Fitting a minibinder to a PD(D/E)XK endonuclease domain

An arginine sits on a loop of our target, offering a positive charge, a long flank to lean on and a backbone open to hydrogen bonds. The target is a PD(D/E)XK endonuclease domain-containing protein from a Chloroflexota bacterium, and its partner is a 73-residue minibinder. Every structure and binding effect here is computed, not measured, and may be mistaken.

The target: MESQMKRDTNLIGDLTEIEVTRALLRSGRRLLKPLASSERYDIAIDNGDGSLTRVQCKTGVLTAGRIVFRVCSTDGRRPRGVPYVGFVDAFAIFCPQNGKSYLVPLSVVANCRTMSALRAVPALNNQKRGIREAAEFEITSK

The starting binder: MKKITLEEFKALVKEYLGEDPEDFEPEDYGVIFDEDDLNATEEDAKQVIESFKDEGLVNFAQVGGDIYAEVAQ

Predicted structure:
Amino acid sequence: MESQMKRDTNLIGDLTEIEVTRALLRSGRRLLKPLASSERYDIAIDNGDGSLTRVQCKTGVLTAGRIVFRVCSTDGRRPRGVPYVGFVDAFAIFCPQNGKSYLVPLSVVANCRTMSALRAVPALNNQKRGIREAAEFEITSK
Amino acid sequence: MKKITLEEFKALVKEYLGEDPEDFEPEDYGVIFDEDDLNATEEDAKQVIESFKDEGLVNFAQVGGDIYAEVAQ
């Protein structure tokens, strides 16, 4: 058992990783797990061509029609830009409020320093410019 | 959660995130609720900040050009 320093946080993170893993597997992806817990990614997708997609799992919070998630590490008290560049290729987001998971390439949120969001509802003014539509990134069954 | 000025935002970015805010805009450091888009309010900024208060040293949200911040304790 971990030392109790993050009991509730560890459980939430564990559940998120489980839900993301389930969604990725159901989508037909092959997955690898790093042995060392010090890696900046939680899971890797084996792309089948000799390359890997390194994935960091995040819990998304649905608020005001957006699924909000952090794009920096929890120990990024002094981030030097996007802290996952060079170490992570994508975020996988589980949103407990709607039960869905999303796979978001790092490049989609590269301009975001601390948080980003996916639009879960249509814009009121039918605006589509600069919008990250959640449905475009949803992990769906094969 | 406090409504802050642009000057206060820059100070918080320097102090808690170790970044030079002259290189970035406030919208790069949080969730922006464009009021024309989803009719977001100050209460939505509060929800974002409260939902992530334990996951960072400082959190930002913007509604209608107003910047809101909370420093983790």

That arginine is the target's Arg113. Beside it, the site spreads across strands bearing the target's Val61, Thr63, Arg66, Val68, Arg70, Met115 and Arg119. Each step makes several swaps in the binder and is compared with the baseline, the best design so far.

Is Phe33→Leu/Asp36→Phe/Asp44→Tyr predicted to gain affinity? Phe33 rests on the target's Thr63, Ala64 and Arg66, Asp36 grazes its Leu124 and Asn125, and Asp44 meets its Ala64. No, predicted affinity falls sharply, and no reliable pose emerges. Trading acids for bulky rings may suit this arginine-rich surface poorly.

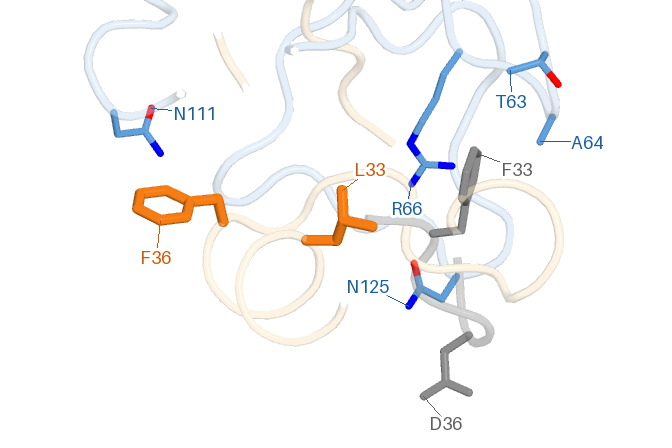
Asp36→Phe/Phe33→Leu overlaid on the earlier pose near the target's Thr63, Ala64, Arg66 and Asn125, with old side chains gray, new ones orange and target residues blue. These views use one predicted model apiece and draw its polar contacts as dashes; the description keeps to bonds found in a majority of the models.

Could Tyr16→His/Glu19→Leu/Phe33→His/Asp44→Ser give a tighter hold? Tyr16 has no lasting contact, Glu19 forms a salt bridge with the target's Arg113, and Phe33 and Asp44 flank its Ala64. No, the modelled hold is far looser, with the binder's placement uncertain. Leucine cannot make that salt bridge, which is one plausible cost.

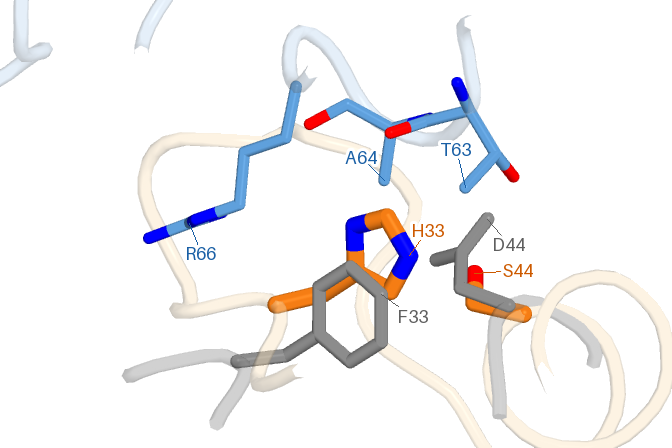
Phe33→His/Asp44→Ser overlaid on the earlier pose beside the target's Thr63, Ala64 and Arg66.

Does the Ile32→Val/Leu38→Pro/Gly56→Met variant bind more tightly? The old residues only brush the target: Ile32 at Arg66, Leu38 around Ala64 and Leu124, and Gly56 at Arg70. Yes, it is predicted to bind more tightly, and it becomes the baseline. Val32 makes no regular contact, but Pro38 settles on the target's Leu124 and Met56 reaches its Arg70, Cys72 and Thr114. A flexible, greasy chain probably fills space that glycine left empty, and the set wins even though the binder's Glu55 and Asn59 lose hydrogen bonds to that Arg70.

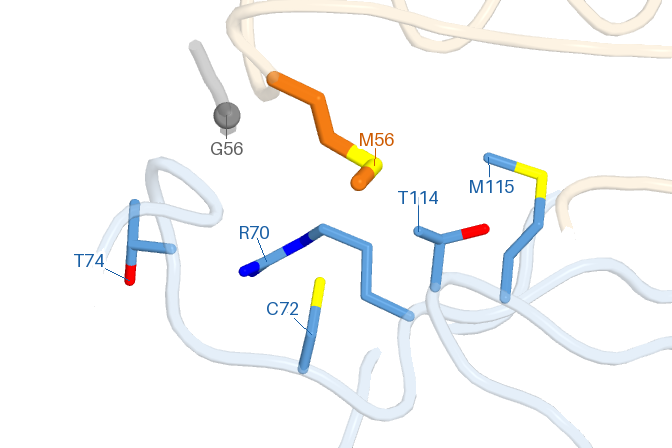
Gly56→Met among the target's Arg70, Cys72, Thr114 and Met115.

If we introduce Phe24→Met/Phe33→Leu/Leu57→Gln, does binding go down? Phe24 leans on the target's Arg113, Phe33 on its Ala64 and Arg66, and Leu57 on its Arg77. Yes, predicted binding drops. Met24 keeps its contact, but Leu33 only skims its neighbors and Gln57 loses touch. Leucine may lack the reach and flat face of the ring at 33.

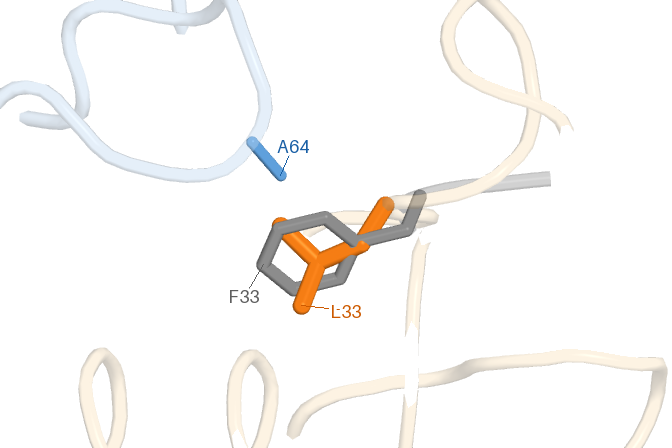
Phe33→Leu beside the target's Ala64, with the old binder laid onto the new pose.

Can Tyr16→Trp/Asp34→Glu/Ser51→Asn be regarded as beneficial? Tyr16 now grazes the target's Gly76, Asp34 has no steady partner, and Ser51 lightly meets its Val61 and Thr63. No, the set is predicted to be very detrimental, leaving no trustworthy pose. Each swap adds bulk, but such faint original contacts do not explain the loss.

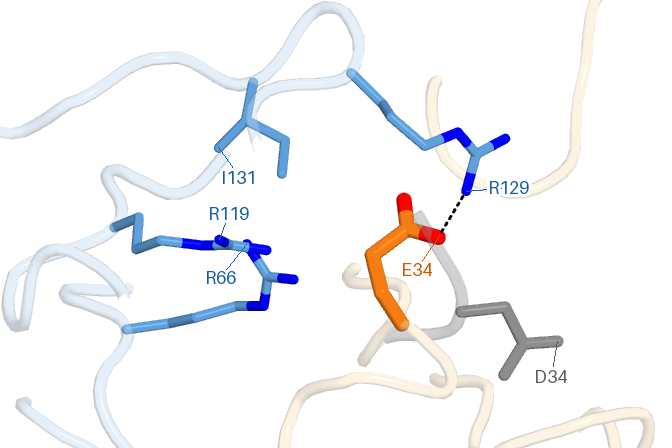
Asp34→Glu with the target's Arg66, Arg119 and Arg129.

Does Phe24→Thr/Asp34→Asn/Asp36→Glu undermine what the baseline does well? Phe24 lies against the target's Arg113, Asp34 is free, and Asp36 now bridges its Arg66 and Arg119. Yes, it undermines predicted binding. Thr24 and Asn34 hold nothing, while Glu36 keeps the target's Arg119 and touches its Ile131 but lets go of Arg66. The binder's Val32 gains a backbone hydrogen bond to that arginine, apparently too little to make up for the lost packing and charge pairing.

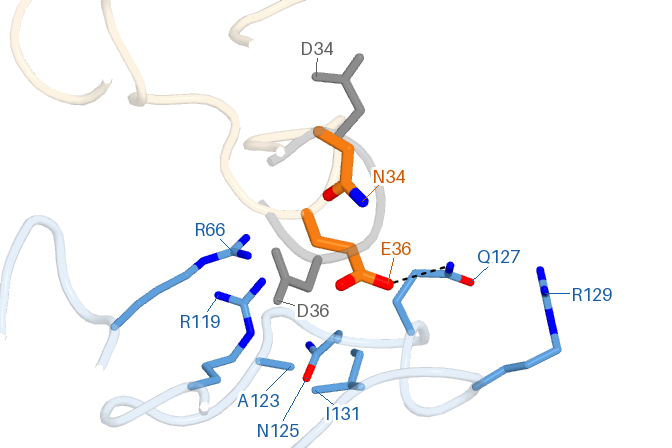
Asp36→Glu/Asp34→Asn near the target's Arg66, Arg119 and Ile131.

Should we expect more affinity from Leu17→Met/Asp37→Asn/Asp44→Asn? Leu17 sits on the target's Gly76 and Thr114, Asp37 hovers near its Arg66 and Arg119, and Asp44 touches its Ala64. No, computed affinity is much lower, and the complex is unresolved. Asparagine keeps aspartate's shape but drops its charge, so weaker attraction to the basic surface is a reasonable suspect.

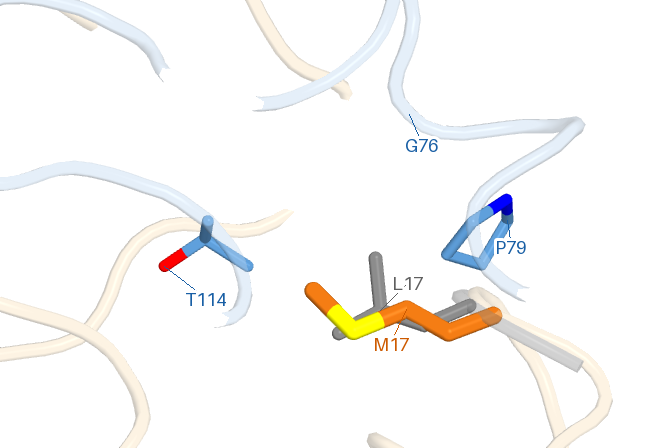
Leu17→Met overlaid on the earlier pose near the target's Gly76, Pro79 and Thr114.

Could Phe33→Tyr/Asp36→Glu/Phe52→Tyr/Leu57→Val tighten the grip? Phe33 and Asp36 share the target's Arg66, Leu57 meets its Arg77, and Phe52 nestles among its Val61, Val68, Phe69 and Met115. No, the predicted grip is far looser, with no dependable pose. Burying a hydroxyl in the greasy patch around Phe52 could be expensive, though the other swaps may contribute.

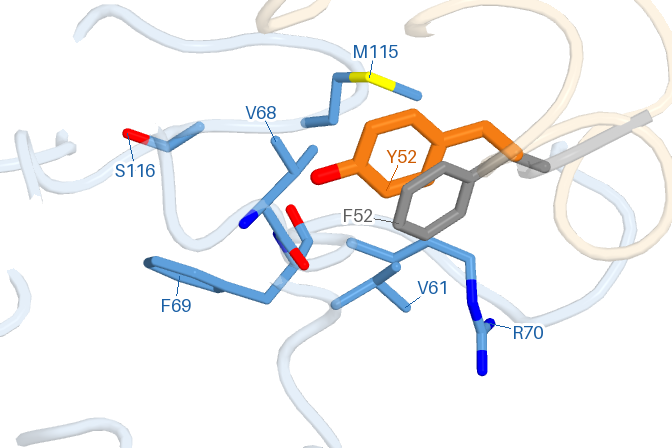
Phe52→Tyr overlaid on the earlier pose among the target's Val61, Val68, Phe69 and Met115.

Does Phe33→Ile/Asp44→Glu/Leu57→Gly bind more tightly than the baseline? Phe33 and Asp44 both press on the target's Ala64, and Leu57 on its Arg77. No, predicted binding is much weaker, and the binder finds no convincing position. Glutamate preserves the charge at 44, so charge there is evidently not enough to rescue this set; length or the missing ring may matter.

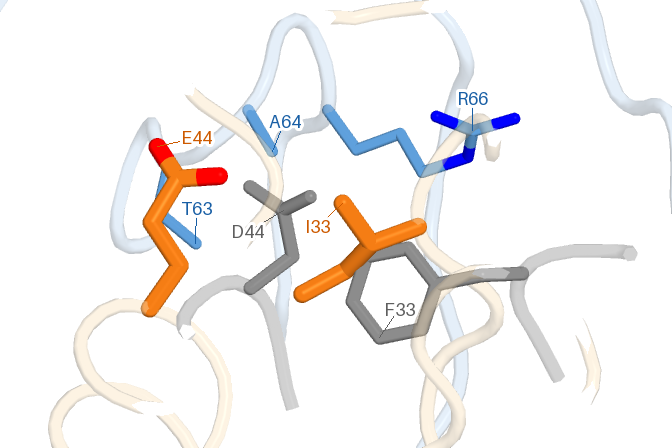
Phe33→Ile/Asp44→Glu beside the target's Thr63, Ala64 and Arg66.

With Gly30→Asn/Glu35→Asp/Met56→Phe, does binding go down? Gly30's backbone hydrogen-bonds to the target's Thr114, Glu35 has no regular partner, and Met56 lies across its Arg70, Cys72 and Thr114. Yes, it drops steeply in the prediction, and no clear pose remains. A side chain at 30 may crowd the close backbone approach, and a rigid ring may not fit where methionine bends.

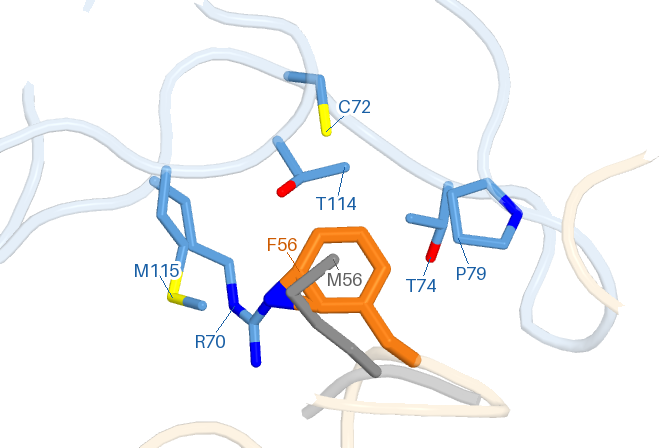
Met56→Phe among the target's Arg70, Cys72, Thr114 and Met115.

Is Pro38→Leu/Met56→Arg/Leu57→Ala good for engaging the target? Pro38 rests on the target's Leu124, Met56 on the patch by its Arg70, and Leu57 on its Arg77. No, it is predicted to be strongly detrimental. Leu38 shifts to the target's Arg66, Ala57 loses contact, and Arg56 merely skirts its Thr74, Asp75 and Gly76. Repulsion from the target's Arg70 may push the new arginine out of methionine's niche.

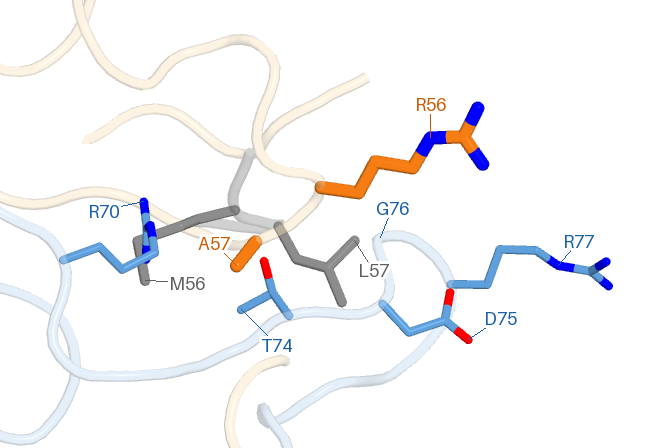
Met56→Arg/Leu57→Ala near the target's Arg70, Asp75 and Arg77, with the old binder laid onto the new pose.

Does Asp34→Asn/Val48→Asp/Glu55→Leu/Leu57→Tyr undercut the baseline? Asp34 is unpaired, Val48 touches the target's Val68, Glu55 forms a salt bridge with its Arg70, and Leu57 meets its Arg77. Yes, predicted binding suffers badly, and the docking is uncertain. The set puts a charge against a hydrophobic residue and removes one from beside an arginine, both likely mismatches.

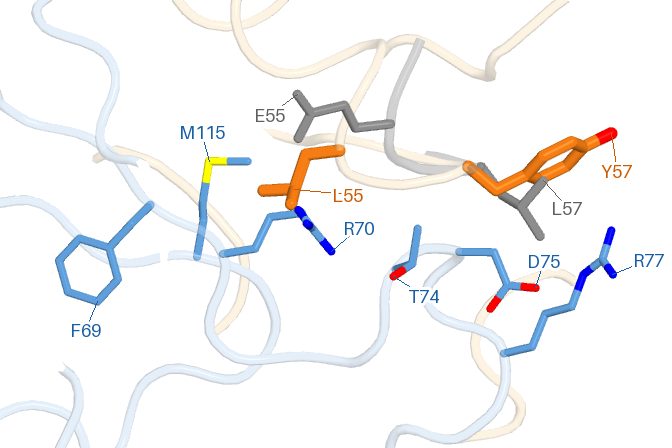
Glu55→Leu/Leu57→Tyr overlaid on the earlier pose near the target's Arg70 and Arg77.

Is Gly18→Tyr/Phe24→Glu/Phe33→Asp a gain for affinity? Gly18 grazes the target's Arg80, while Phe24 lies on its Arg113 and Phe33 on its Ala64 and Arg66. No, expected affinity plunges, without a credible pose. Acids near arginines sound attractive, but here they replace rings that probably supply packing and support the binder's own fold.

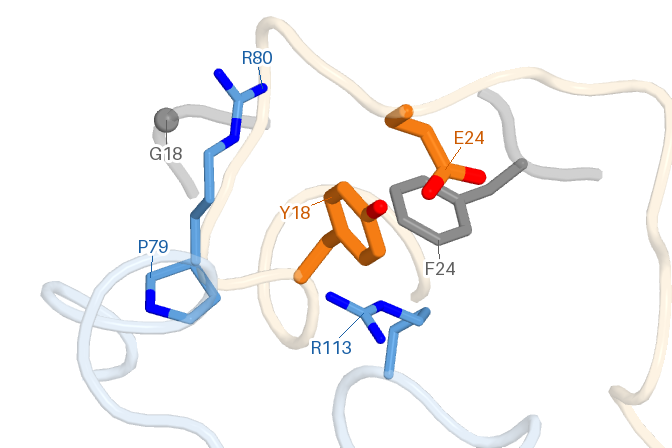
Gly18→Tyr/Phe24→Glu overlaid on the earlier pose near the target's Pro79, Arg80 and Arg113.

Could Gln47→Leu/Asn59→Val/Ala61→Val give a firmer hold? Gln47 now only brushes the target's Thr63 and Ala64, Asn59 skims its Met115, and Ala61 has no lasting contact. Yes, the modelled hold is tighter, and this becomes the baseline. Leu47 packs against the target's Thr63, while the new valines add little direct contact. The binder's Asp44 gains a hydrogen bond to that threonine, and its Asp34 a salt bridge to the target's Arg66, though its Val31 leaves the target's Met115. Leucine may suit threonine's methyl group, and the valines may steady their own strand.

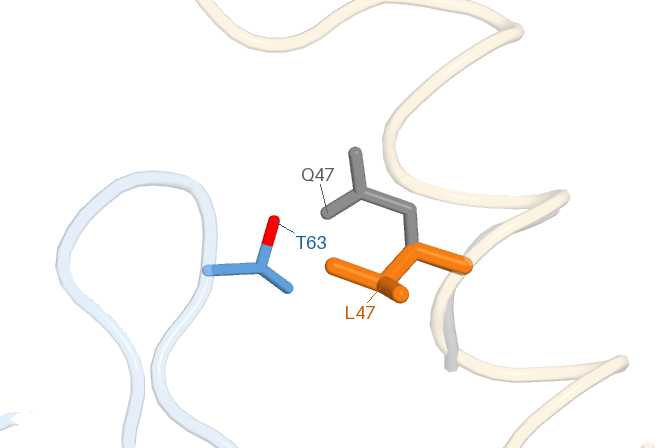
Gln47→Leu beside the target's Thr63, with the old binder laid onto the new pose.

Does Tyr29→Ile/Val31→Ala/Glu43→Ala/Leu57→Asn bind more tightly? Tyr29 leans on the target's Arg113, Val31 on its Val68, and Leu57 on its Gly76 and Arg77, while Glu43 is free. Yes, predicted binding is tighter, and these swaps carry forward. Ile29 and Ala31 keep their partners, Ala43 stays clear, and Asn57 only grazes the target. The binder's Gly30 gains a backbone-to-backbone hydrogen bond with the target's Arg113, and its Val48 reaches the target's Met115, although Glu55 loses some packing. Smaller side chains may let the backbones approach, and Leu57's packing now looks dispensable.

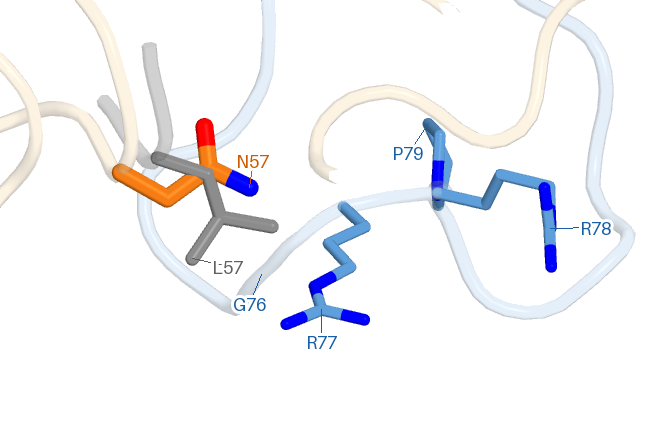
Leu57→Asn beside the target's Gly76, Arg77 and Pro79.

If we try Phe24→Leu/Asp28→Ser/Ala40→Met, does binding go down? Phe24 rests on the target's Arg113, Asp28 pairs backbones with it, and Ala40 brushes the target's Ala64. Yes, computed binding drops a long way. Leu24 and Ser28 keep those contacts and Met40 packs on that alanine, but the backbone bonds of the binder's Gly30 vanish as its Ile29 bonds to the target's Thr114 instead. This shifted loop may be the cost, though the contacts hardly explain its size.

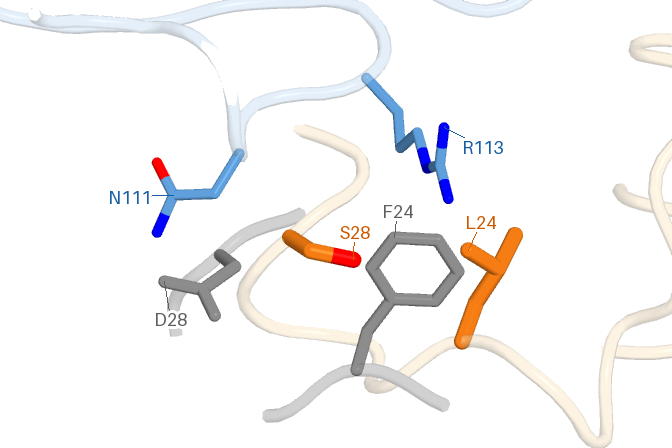
Asp28→Ser/Phe24→Leu near the target's Asn111 and Arg113.

The best design therefore combines Ile32→Val/Leu38→Pro/Gly56→Met, Gln47→Leu/Asn59→Val/Ala61→Val and Tyr29→Ile/Val31→Ala/Glu43→Ala/Leu57→Asn. It is predicted to bind far better than the starting binder, with a confidently modelled interface.

Its sequence: MKKITLEEFKALVKEYLGEDPEDFEPEDIGAVFDEDDPNATEADAKLVIESFKDEMNVVFVQVGGDIYAEVAQ

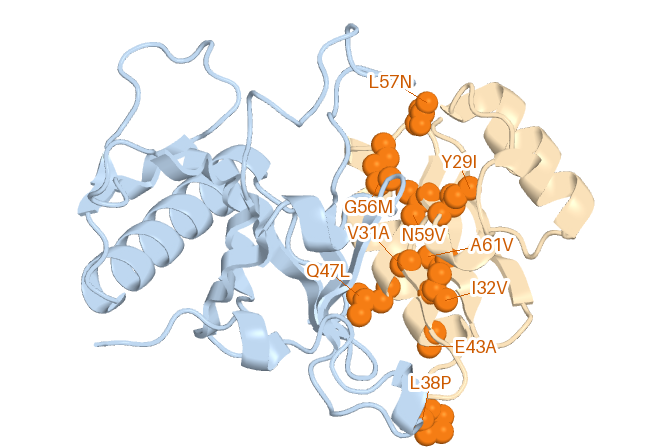
The whole final complex, with the target pale blue, the binder pale orange and side chains that differ from the start as orange spheres.

So what does this target want? Since swaps always came in groups, no single one is proven, but the predictions favor a hydrophobic center edged with acids. The binder's Phe52 and Val48, with a small Ala31, cover the patch around the target's Val68 and Met115. Leu47 meets the target's Thr63, Pro38 its Leu124, and flexible Met56 lies between its Arg70 and Thr114.

Around the edge, the predictions favor the binder's Glu19 for the target's Arg113, Asp34 and Asp37 for Arg66, Asp36 for Arg119, and Glu55 for Arg70. The target's Arg113 loop also takes backbone hydrogen bonds from the binder's Asp28 and Gly30, with Ile29 alongside. Every set that replaced the binder's Phe24, Phe33 or Asp44 fared worse, so the safer course is to keep them, and to avoid polar groups in the greasy center, a positive charge at 56, bulk at 30 and the loss of acids that face arginines.